Designing a minibinder for a Ferrovum BON domain protein

The target, a BON domain-containing protein from Ferrovum sp.: MHILKKTARMSLWFVMAVLIASCATRPPRTATELESDQQLEDAVTKQLARDPNLYARHIDVNAYRGVVTLSGFVFETTEPFEAAQVAARVPGVVSVSNQIQLEIMGRGGKR

The starting binder, 81 residues long: SREKLREIMKEAAEYYEKIKENKKGKSDEYFYDKAYRFAYALLKRNGLDEDEEIKDEVDDYFDEARENKEDITEESVDEVF

The predicted pose of the binder on its target:
């Protein structure tokens, strides 16, 4: 008489287990992913420092699963785009997130 | 804050050298003006841009370099600051 209730309860457990698995969060980076990201950071940093059109001292580079984020600040209006192009050409870069701010250089000092 | 000023001025000299090596067809005044504005941007970022003594020292350094047609260098910064 209650066989339908037992099968319904088992089905509900299956559905709940599937839903829990579907809501699983993204796992932490593996050691290989961390190492690869660090190598990208180093490569991008090196290429930015070599670019004659950039003053890269205040540019910060972060890589996460191949996505390179550029942050910090620069002093010429052309530098944010140039930095993103340099980073995008580095092998292994999946995409570039350009967060670089332009430091406004006004006229300081006396007239 | 004197240590920070010296660091700022060394960066300005480094910036001046880089742009002078890598930009052609620019006047000497272009390079002085860019390095001067660079120095003031860093003064502002470090909260030093309203100190009149610091501003006078920076202005005097660039004015002297312009008048004497001297390059901005880390060596000259070390002698002055």
């Amino acid at each position: 008489m209650h066989i339908l209730k037992k099968t319904a309860r088992m089905s509900l457990w299956f559905v709940m287990a599937v839903l829990i698995a579907s809501c699983a969060t993204r796992p932490p980076r593996t050691a290989t992913e961390l190492e690869s990201d660090q190598q990208l950071e180093d490569a991008v940093t090196k290429q930015l420092a070599r670019d004659p059109n950039l003053y890269a001292r205040h540019i910060d580079v972060n890589a996460y699963r191949g996505v390179v984020t550029l942050s910090g600040f620069v002093f010429e209006t052309t530098e944010p785009f140039e930095a993103a192009q340099v980073a995008a050409r580095v092998p292994g870069v999946v995409s570039v997130s350009n967060q670089i701010q332009l430091e406004i250089m006004g006229r300081g000092g006396k007239r | 804050s004197r240590e920070k000023l010296r660091e700022i001025m060394k960066e300005a000299a480094e910036y001046y050298e880089k742009i002078k090596e890598n930009k052609k067809g620019k006047s000497d005044e272009y390079f002085y003006d860019k390095a001067y504005r660079f120095a003031y941007a860093l003064l502002k970022r470090n909260g030093l841009d309203e100190d009149e003594e610091i501003k006078d020292e920076v202005d005097d350094y660039f004015d002297e370099a312009r008048e004497n047609k001297e390059d901005i260098t880390e060596e000259s910064v070390d002698e002055v600051f």

The site lies on the target's loops. It offers nonpolar and aromatic surface (P52, L54, Y55, F73, F75, M105), positive charges (R57, R107) and negative ones (E76, E103). Binder helix 1 lies along the target's P52 to H58, while helix 2 crosses its F73, F75 and the stretch from E103 onward. All structures and binding outcomes here are computed rather than measured, so they may be mistaken. Each round changes binder residues in the running best and is compared with it.

1. Q: What does K55N, in helix 3, do? A: Computed binding stays about the same, and the starting design remains the running best. Neither lysine nor asparagine makes lasting contact with the target here, so the lost charge has no obvious partner to miss it.

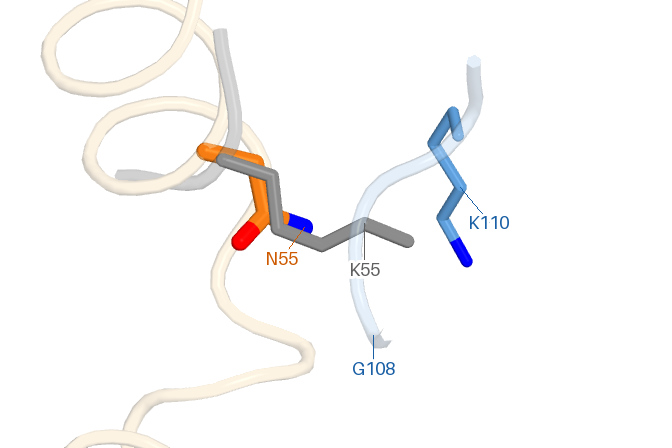
K55N near the target's G108 and K110, with the old side chain in gray, the new one in orange and target residues in blue. Dashes in these pictures mark polar contacts in a single prediction; a bond that most other predictions lack is treated as absent in the text.

2. Q: How does Y40Q/A41E, in helix 2, fare? A: Computed binding goes down, and the pair is dropped. Y40 rests against the target's G108 and G109, a contact glutamine gives up. E41 still touches the target's F75, as alanine does, but brings a negative charge near its E103. Lost ring contact and repulsion are both plausible costs.

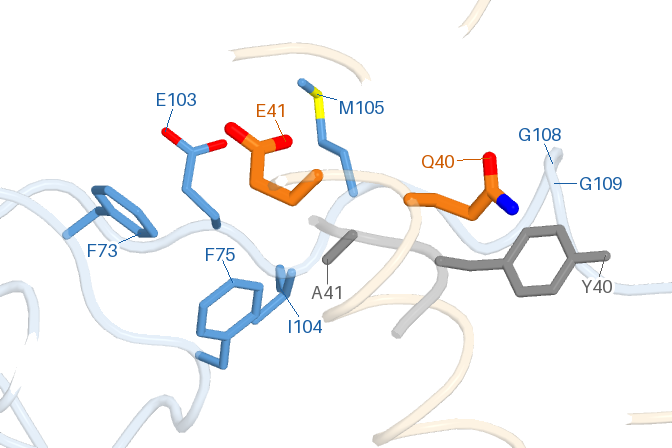
Y40Q/A41E with the target's F73, F75, E103 to M105, G108 and G109.

3. Q: What happens with K18F/K55N, in helices 1 and 3? A: Computed binding goes up, making this the running best. K18 touches the target's P52 and hydrogen-bonds to the backbone of D51 and L54. Phenylalanine trades those bonds for a broader fit against P52, L54 and Y55. Since K55N alone makes no difference in round 1, the gain probably comes from laying a ring on this largely nonpolar patch.

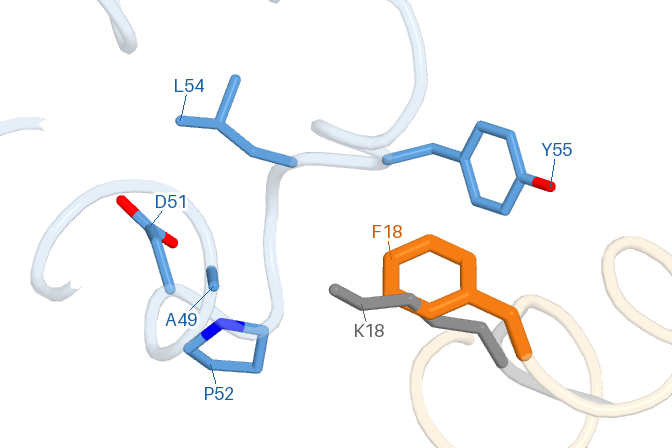
K18F with the target's A49, D51, P52, L54 and Y55.

4. Q: What follows from F18M/R45L, in helices 1 and 2? A: Computed binding goes down sharply, so neither change stays. Methionine keeps the target's L54 and Y55 but loses P52. L45 still lies against the target's F73 and E103, yet cannot form arginine's salt bridge with E103, and binder L42 loses F73. Either change could account for the fall.

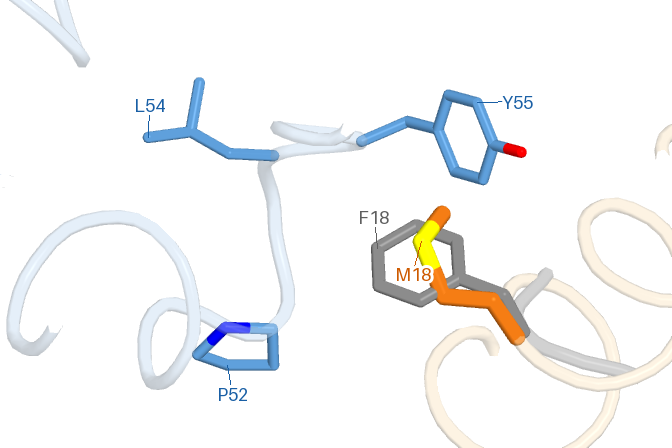
F18M with the target's P52, L54 and Y55.

5. Q: And F18L/Y40W, in the same two helices? A: The pair sends computed binding down and is set aside. Leucine reaches the target's P52 and Y55 but misses L54, while tryptophan meets R107 in place of G108 and G109. Binder E11 also loses its hydrogen bond to the target's Y55. Leucine, like methionine, covers less of the patch than phenylalanine, though its share of the loss is uncertain.

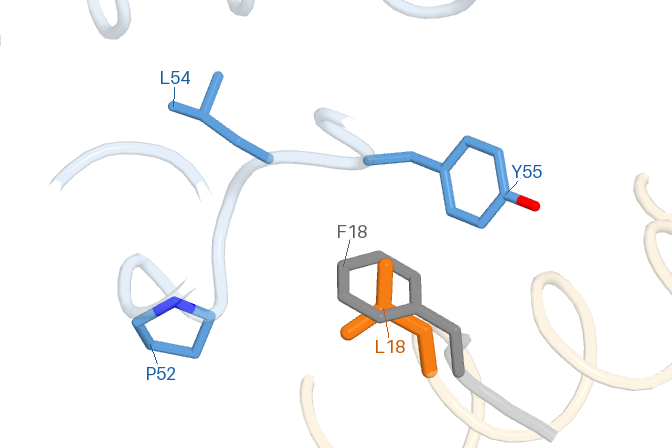
F18L with the target's P52, L54 and Y55.

6. Q: What is the effect of E14R, in helix 1? A: Computed binding goes far down, and E14 stays. The glutamate forms a salt bridge with the target's R57 and both touches and hydrogen-bonds to its Y55. Arginine loses Y55 and sets one positive charge beside another. Turning attraction into repulsion is the likely cause.

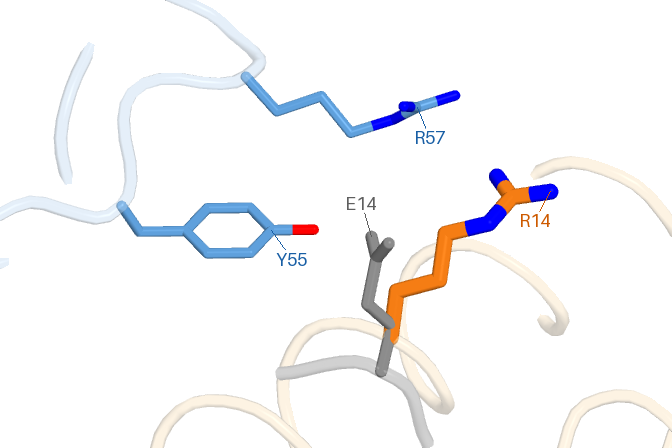
E14R with the target's Y55 and R57.

7. Q: How does F18Q/R45E/N55E/D59Y, spread over all three helices, turn out? A: Computed binding goes down steeply, and the set is discarded. The binder can no longer be placed reliably, so its new contacts are unknown. The changes remove the ring that meets the target's P52, L54 and Y55 and reverse the charge that pairs with E103, but no single one can be blamed.

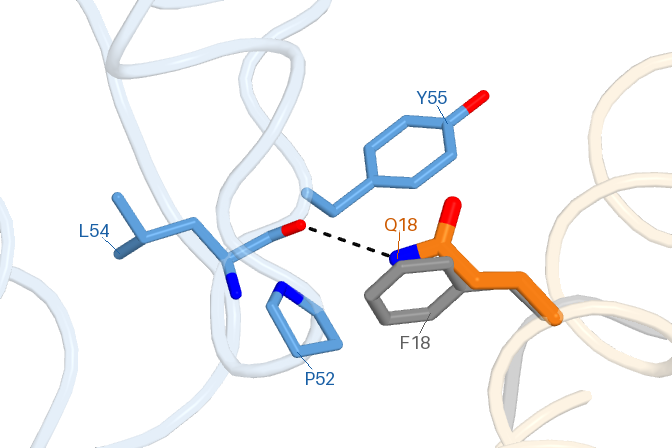
F18Q with the target's P52, L54 and Y55.

8. Q: What about K44N, in helix 2? A: Computed binding holds roughly steady, and the running best keeps K44. Lysine and asparagine each only graze the target's E103. In this arrangement, the lysine's charge seems to contribute little.

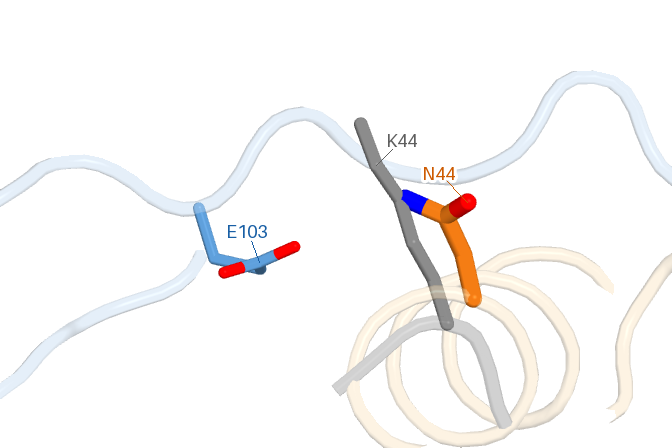
K44N with the target's E103.

9. Q: Where does N22E, in helix 1, lead? A: Computed binding goes down by a large margin, so N22 is retained. Asparagine sits against the target's P52, whereas glutamate merely brushes P52 and N53. A new salt bridge between binder D59 and the target's R107 does not rescue the design. A charge may suit this spot poorly, but the contacts do not explain so large a fall.

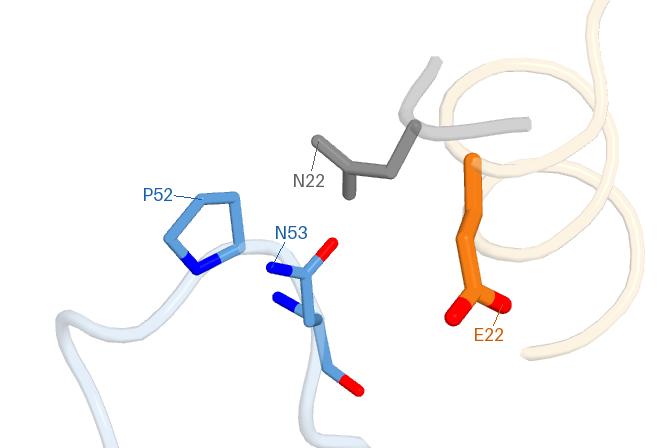
N22E with the target's P52 and N53.

10. Q: What does F38S, in helix 2, bring? A: Computed binding goes up, and the running best now carries S38 along with F18 and N55. Phenylalanine touches the target's Y55, F75 and M105, while serine keeps only F75. The binder settles into a somewhat different position, however: its Y15 reaches the target's F75, its Y30 hydrogen-bonds to E76, and its K34 lies against E76. The bulky ring may have been blocking a better overall fit.

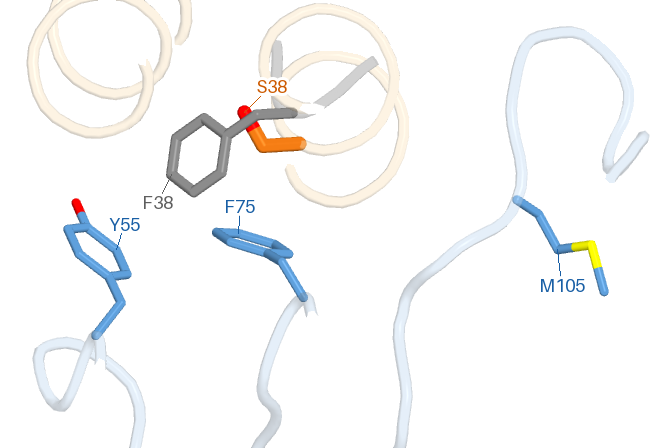
F38S with the target's Y55, F75 and M105.

11. Q: What comes of E11L/E14Y/F18N/R37E, in helices 1 and 2? A: Computed binding goes a long way down, and none is kept. E11 and E14 lose their salt bridges with the target's R57, position 18 leaves L54 and Y55, and position 37 loses its hydrogen bonds to the backbone of I104, K110 and R111. The binder docks differently, with L11 and Y14 by the target's F73 and E37 paired with R57. These contacts apparently make poor replacements, though the individual effects cannot be separated.

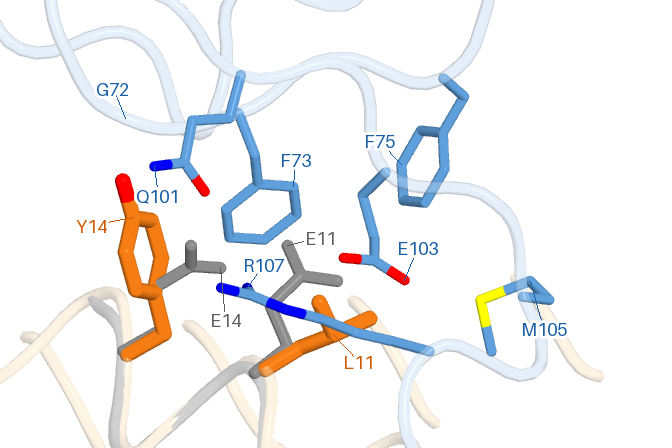
E11L/E14Y, with the old binder laid onto the new pose, near the target's G72, F73, F75, Q101, E103, M105 and R107.

12. Q: How does E14Q/Y40L, again in helices 1 and 2, compare? A: Computed binding goes down heavily, and the pair is left behind. Q14 hydrogen-bonds to the target's R57 but loses the salt bridge and the contact with Y55, and binder E11 loses H58. L40 touches the target's G106 and R107 just as tyrosine does. Together with round 6, this points toward the missing negative charge at 14, without clearing Y40L.

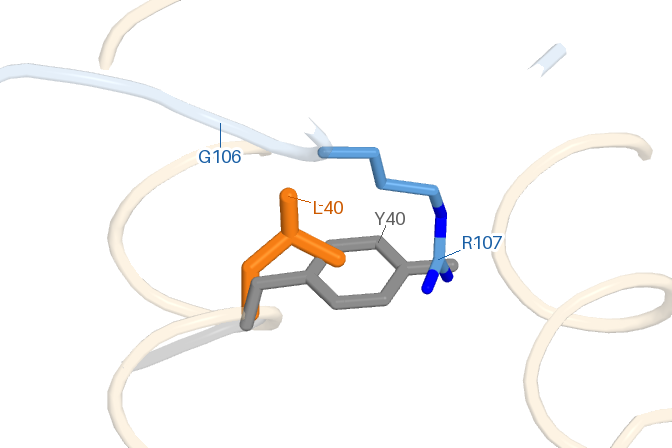
Y40L, with the old binder laid onto the new pose, beside the target's G106 and R107.

13. Q: What does I72L, in a binder loop, do? A: Computed binding is essentially unchanged, and I72 stays. Neither residue engages the target, and swapping similar nonpolar side chains away from the interface would be expected to matter little.

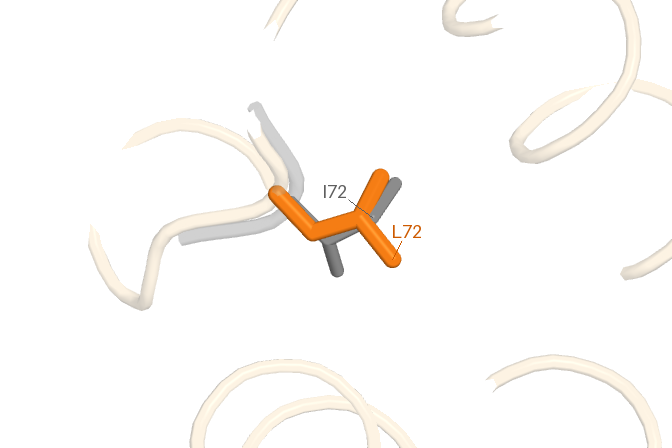
I72L, with no target residue close enough to be drawn.

14. Q: What happens with K34I/R37K/L42M/R45E, all in helix 2? A: A large step down in computed binding rules the set out. I34 cannot form a salt bridge with the target's E76. K37 touches the target's I104 but lacks arginine's hydrogen bonds to the backbone, and M42 keeps H58 while losing F73 and F75. E45 brings a negative charge toward the target's E103. Any of these could contribute.

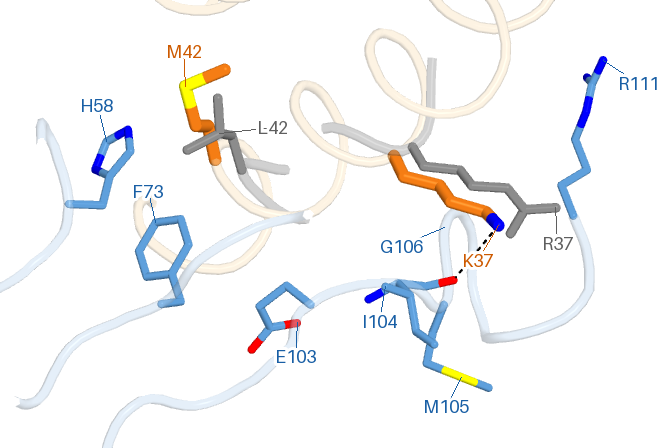
R37K/L42M with the target's H58, F73, E103 to G106 and R111.

15. Q: What does R45L, in helix 2, do on its own? A: Computed binding goes down, so R45 remains. Leucine preserves contact with the target's F73 and E103 but gives up the salt bridge to E103 and a hydrogen bond to Q101. Hydrogen bonds from binder E11, Y30 and R37 also lapse. Arginine's charged tip thus seems to matter beyond its nonpolar stem, and its loss may explain part of round 4.

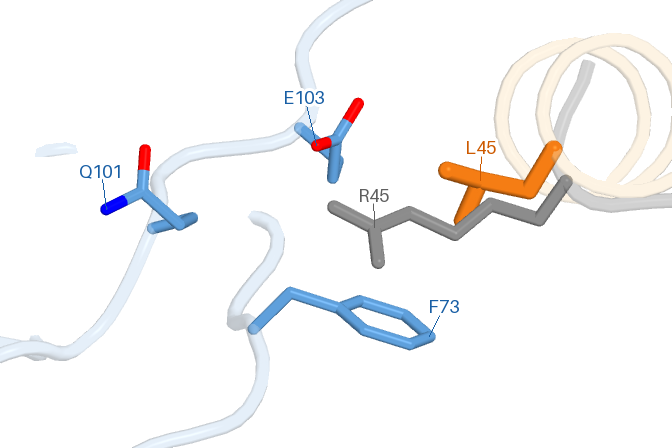
R45L with the target's F73, Q101 and E103.

16. Q: How does Y36Q, in helix 2, fare? A: Computed binding goes down sharply, and Y36 is kept. Tyrosine only skims the target's R107 and glutamine touches G109, so direct contacts explain little. However, binder R37 loses hydrogen bonds to the backbone of the target's I104 and R111, and E11 loses its bond to Y55. The ring may help hold its neighbors in place.

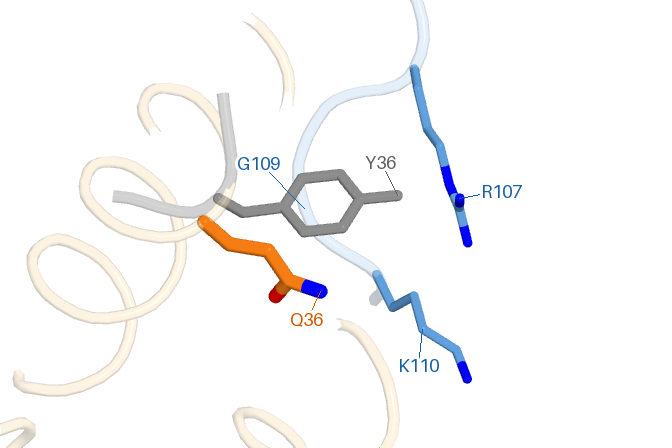
Y36Q with the target's R107, G109 and K110.

17. Q: What follows from A13V/K34R/K44R/E64I, across all three helices? A: Computed binding goes up, and all four changes join the running best. Positions 13 and 64 stay clear of the target, and R34 preserves the salt bridge with its E76. K44 by now pairs with the target's E103. Arginine keeps that pairing, adds hydrogen bonds to the backbone of M105 and G106, and lies against M105 and G109. Its broad, hydrogen-bonding tip offers a plausible explanation, but K44R is not tested alone.

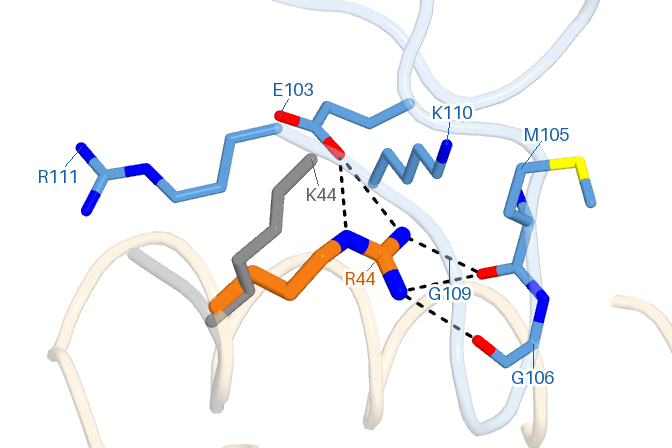
K44R with the target's E103, M105, G106 and G109 to R111.

18. Q: What is the effect of Y30H/A41N, in helix 2? A: Computed binding goes far down, and the running best stands. Histidine loses tyrosine's hydrogen bond to the target's E76. N41 touches the target's F75 and E103, as alanine does, but the binder moves, and its R37, Y40 and R44 each lose contacts along the target's I104 to G106. A shorter reach at 30, crowding at 41, or both could be responsible.

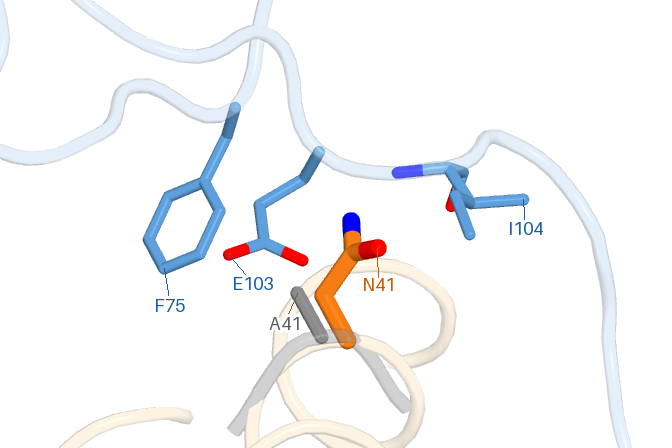
A41N with the target's F75, E103 and I104.

The best design overall comes from round 17 and carries A13V/K18F/K34R/F38S/K44R/K55N/E64I. Its computed binding is far above that of the start, and its interface is predicted with confidence.

Its sequence: SREKLREIMKEAVEYYEFIKENKKGKSDEYFYDRAYRSAYALLRRNGLDEDEEINDEVDDYFDIARENKEDITEESVDEVF

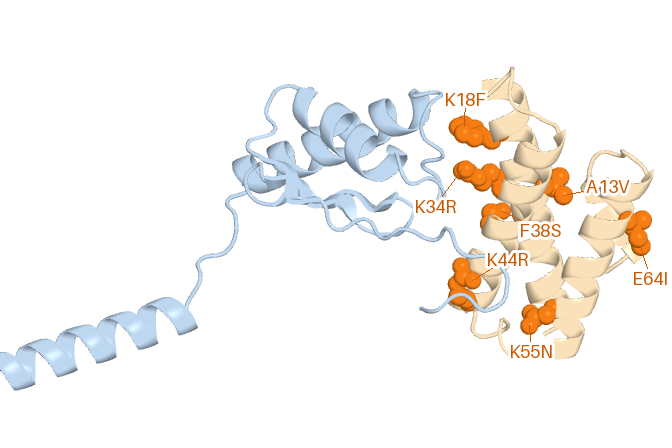
The final complex, with the target in pale blue, the binder in pale orange and side chains that differ from the start as orange spheres.

So what does this target want from a binder? On helix 1, the predictions favor negative charges at 11 and 14 facing the target's R57, with the clearest evidence at 14. They favor an aromatic ring at 18 against the target's L54 and Y55, and neutral asparagine at 22 beside its P52. Binder Y15 spans the target's Y55, F75 and E76.

On helix 2, they favor small side chains over the target's F75: serine at 38 and, less certainly, alanine at 41, with L42 alongside covering H58, F73 and F75. Binder Y30 and a positive residue at 34 meet the target's E76. Arginines at 44 and 45 pair with its E103, while R37 and R44 hydrogen-bond to its backbone from I104 to G106. Tyrosine is favored at 36 despite little direct contact, and more tentatively at 40. On helix 3, binder E52, D56 and D59 form salt bridges with the target's R107, though no round isolates their value.

The predictions argue against placing a positive charge by the target's R57 or a negative one by its E103, and against glutamate at binder position 22, a bulky ring at 38, or a purely nonpolar side chain at 45.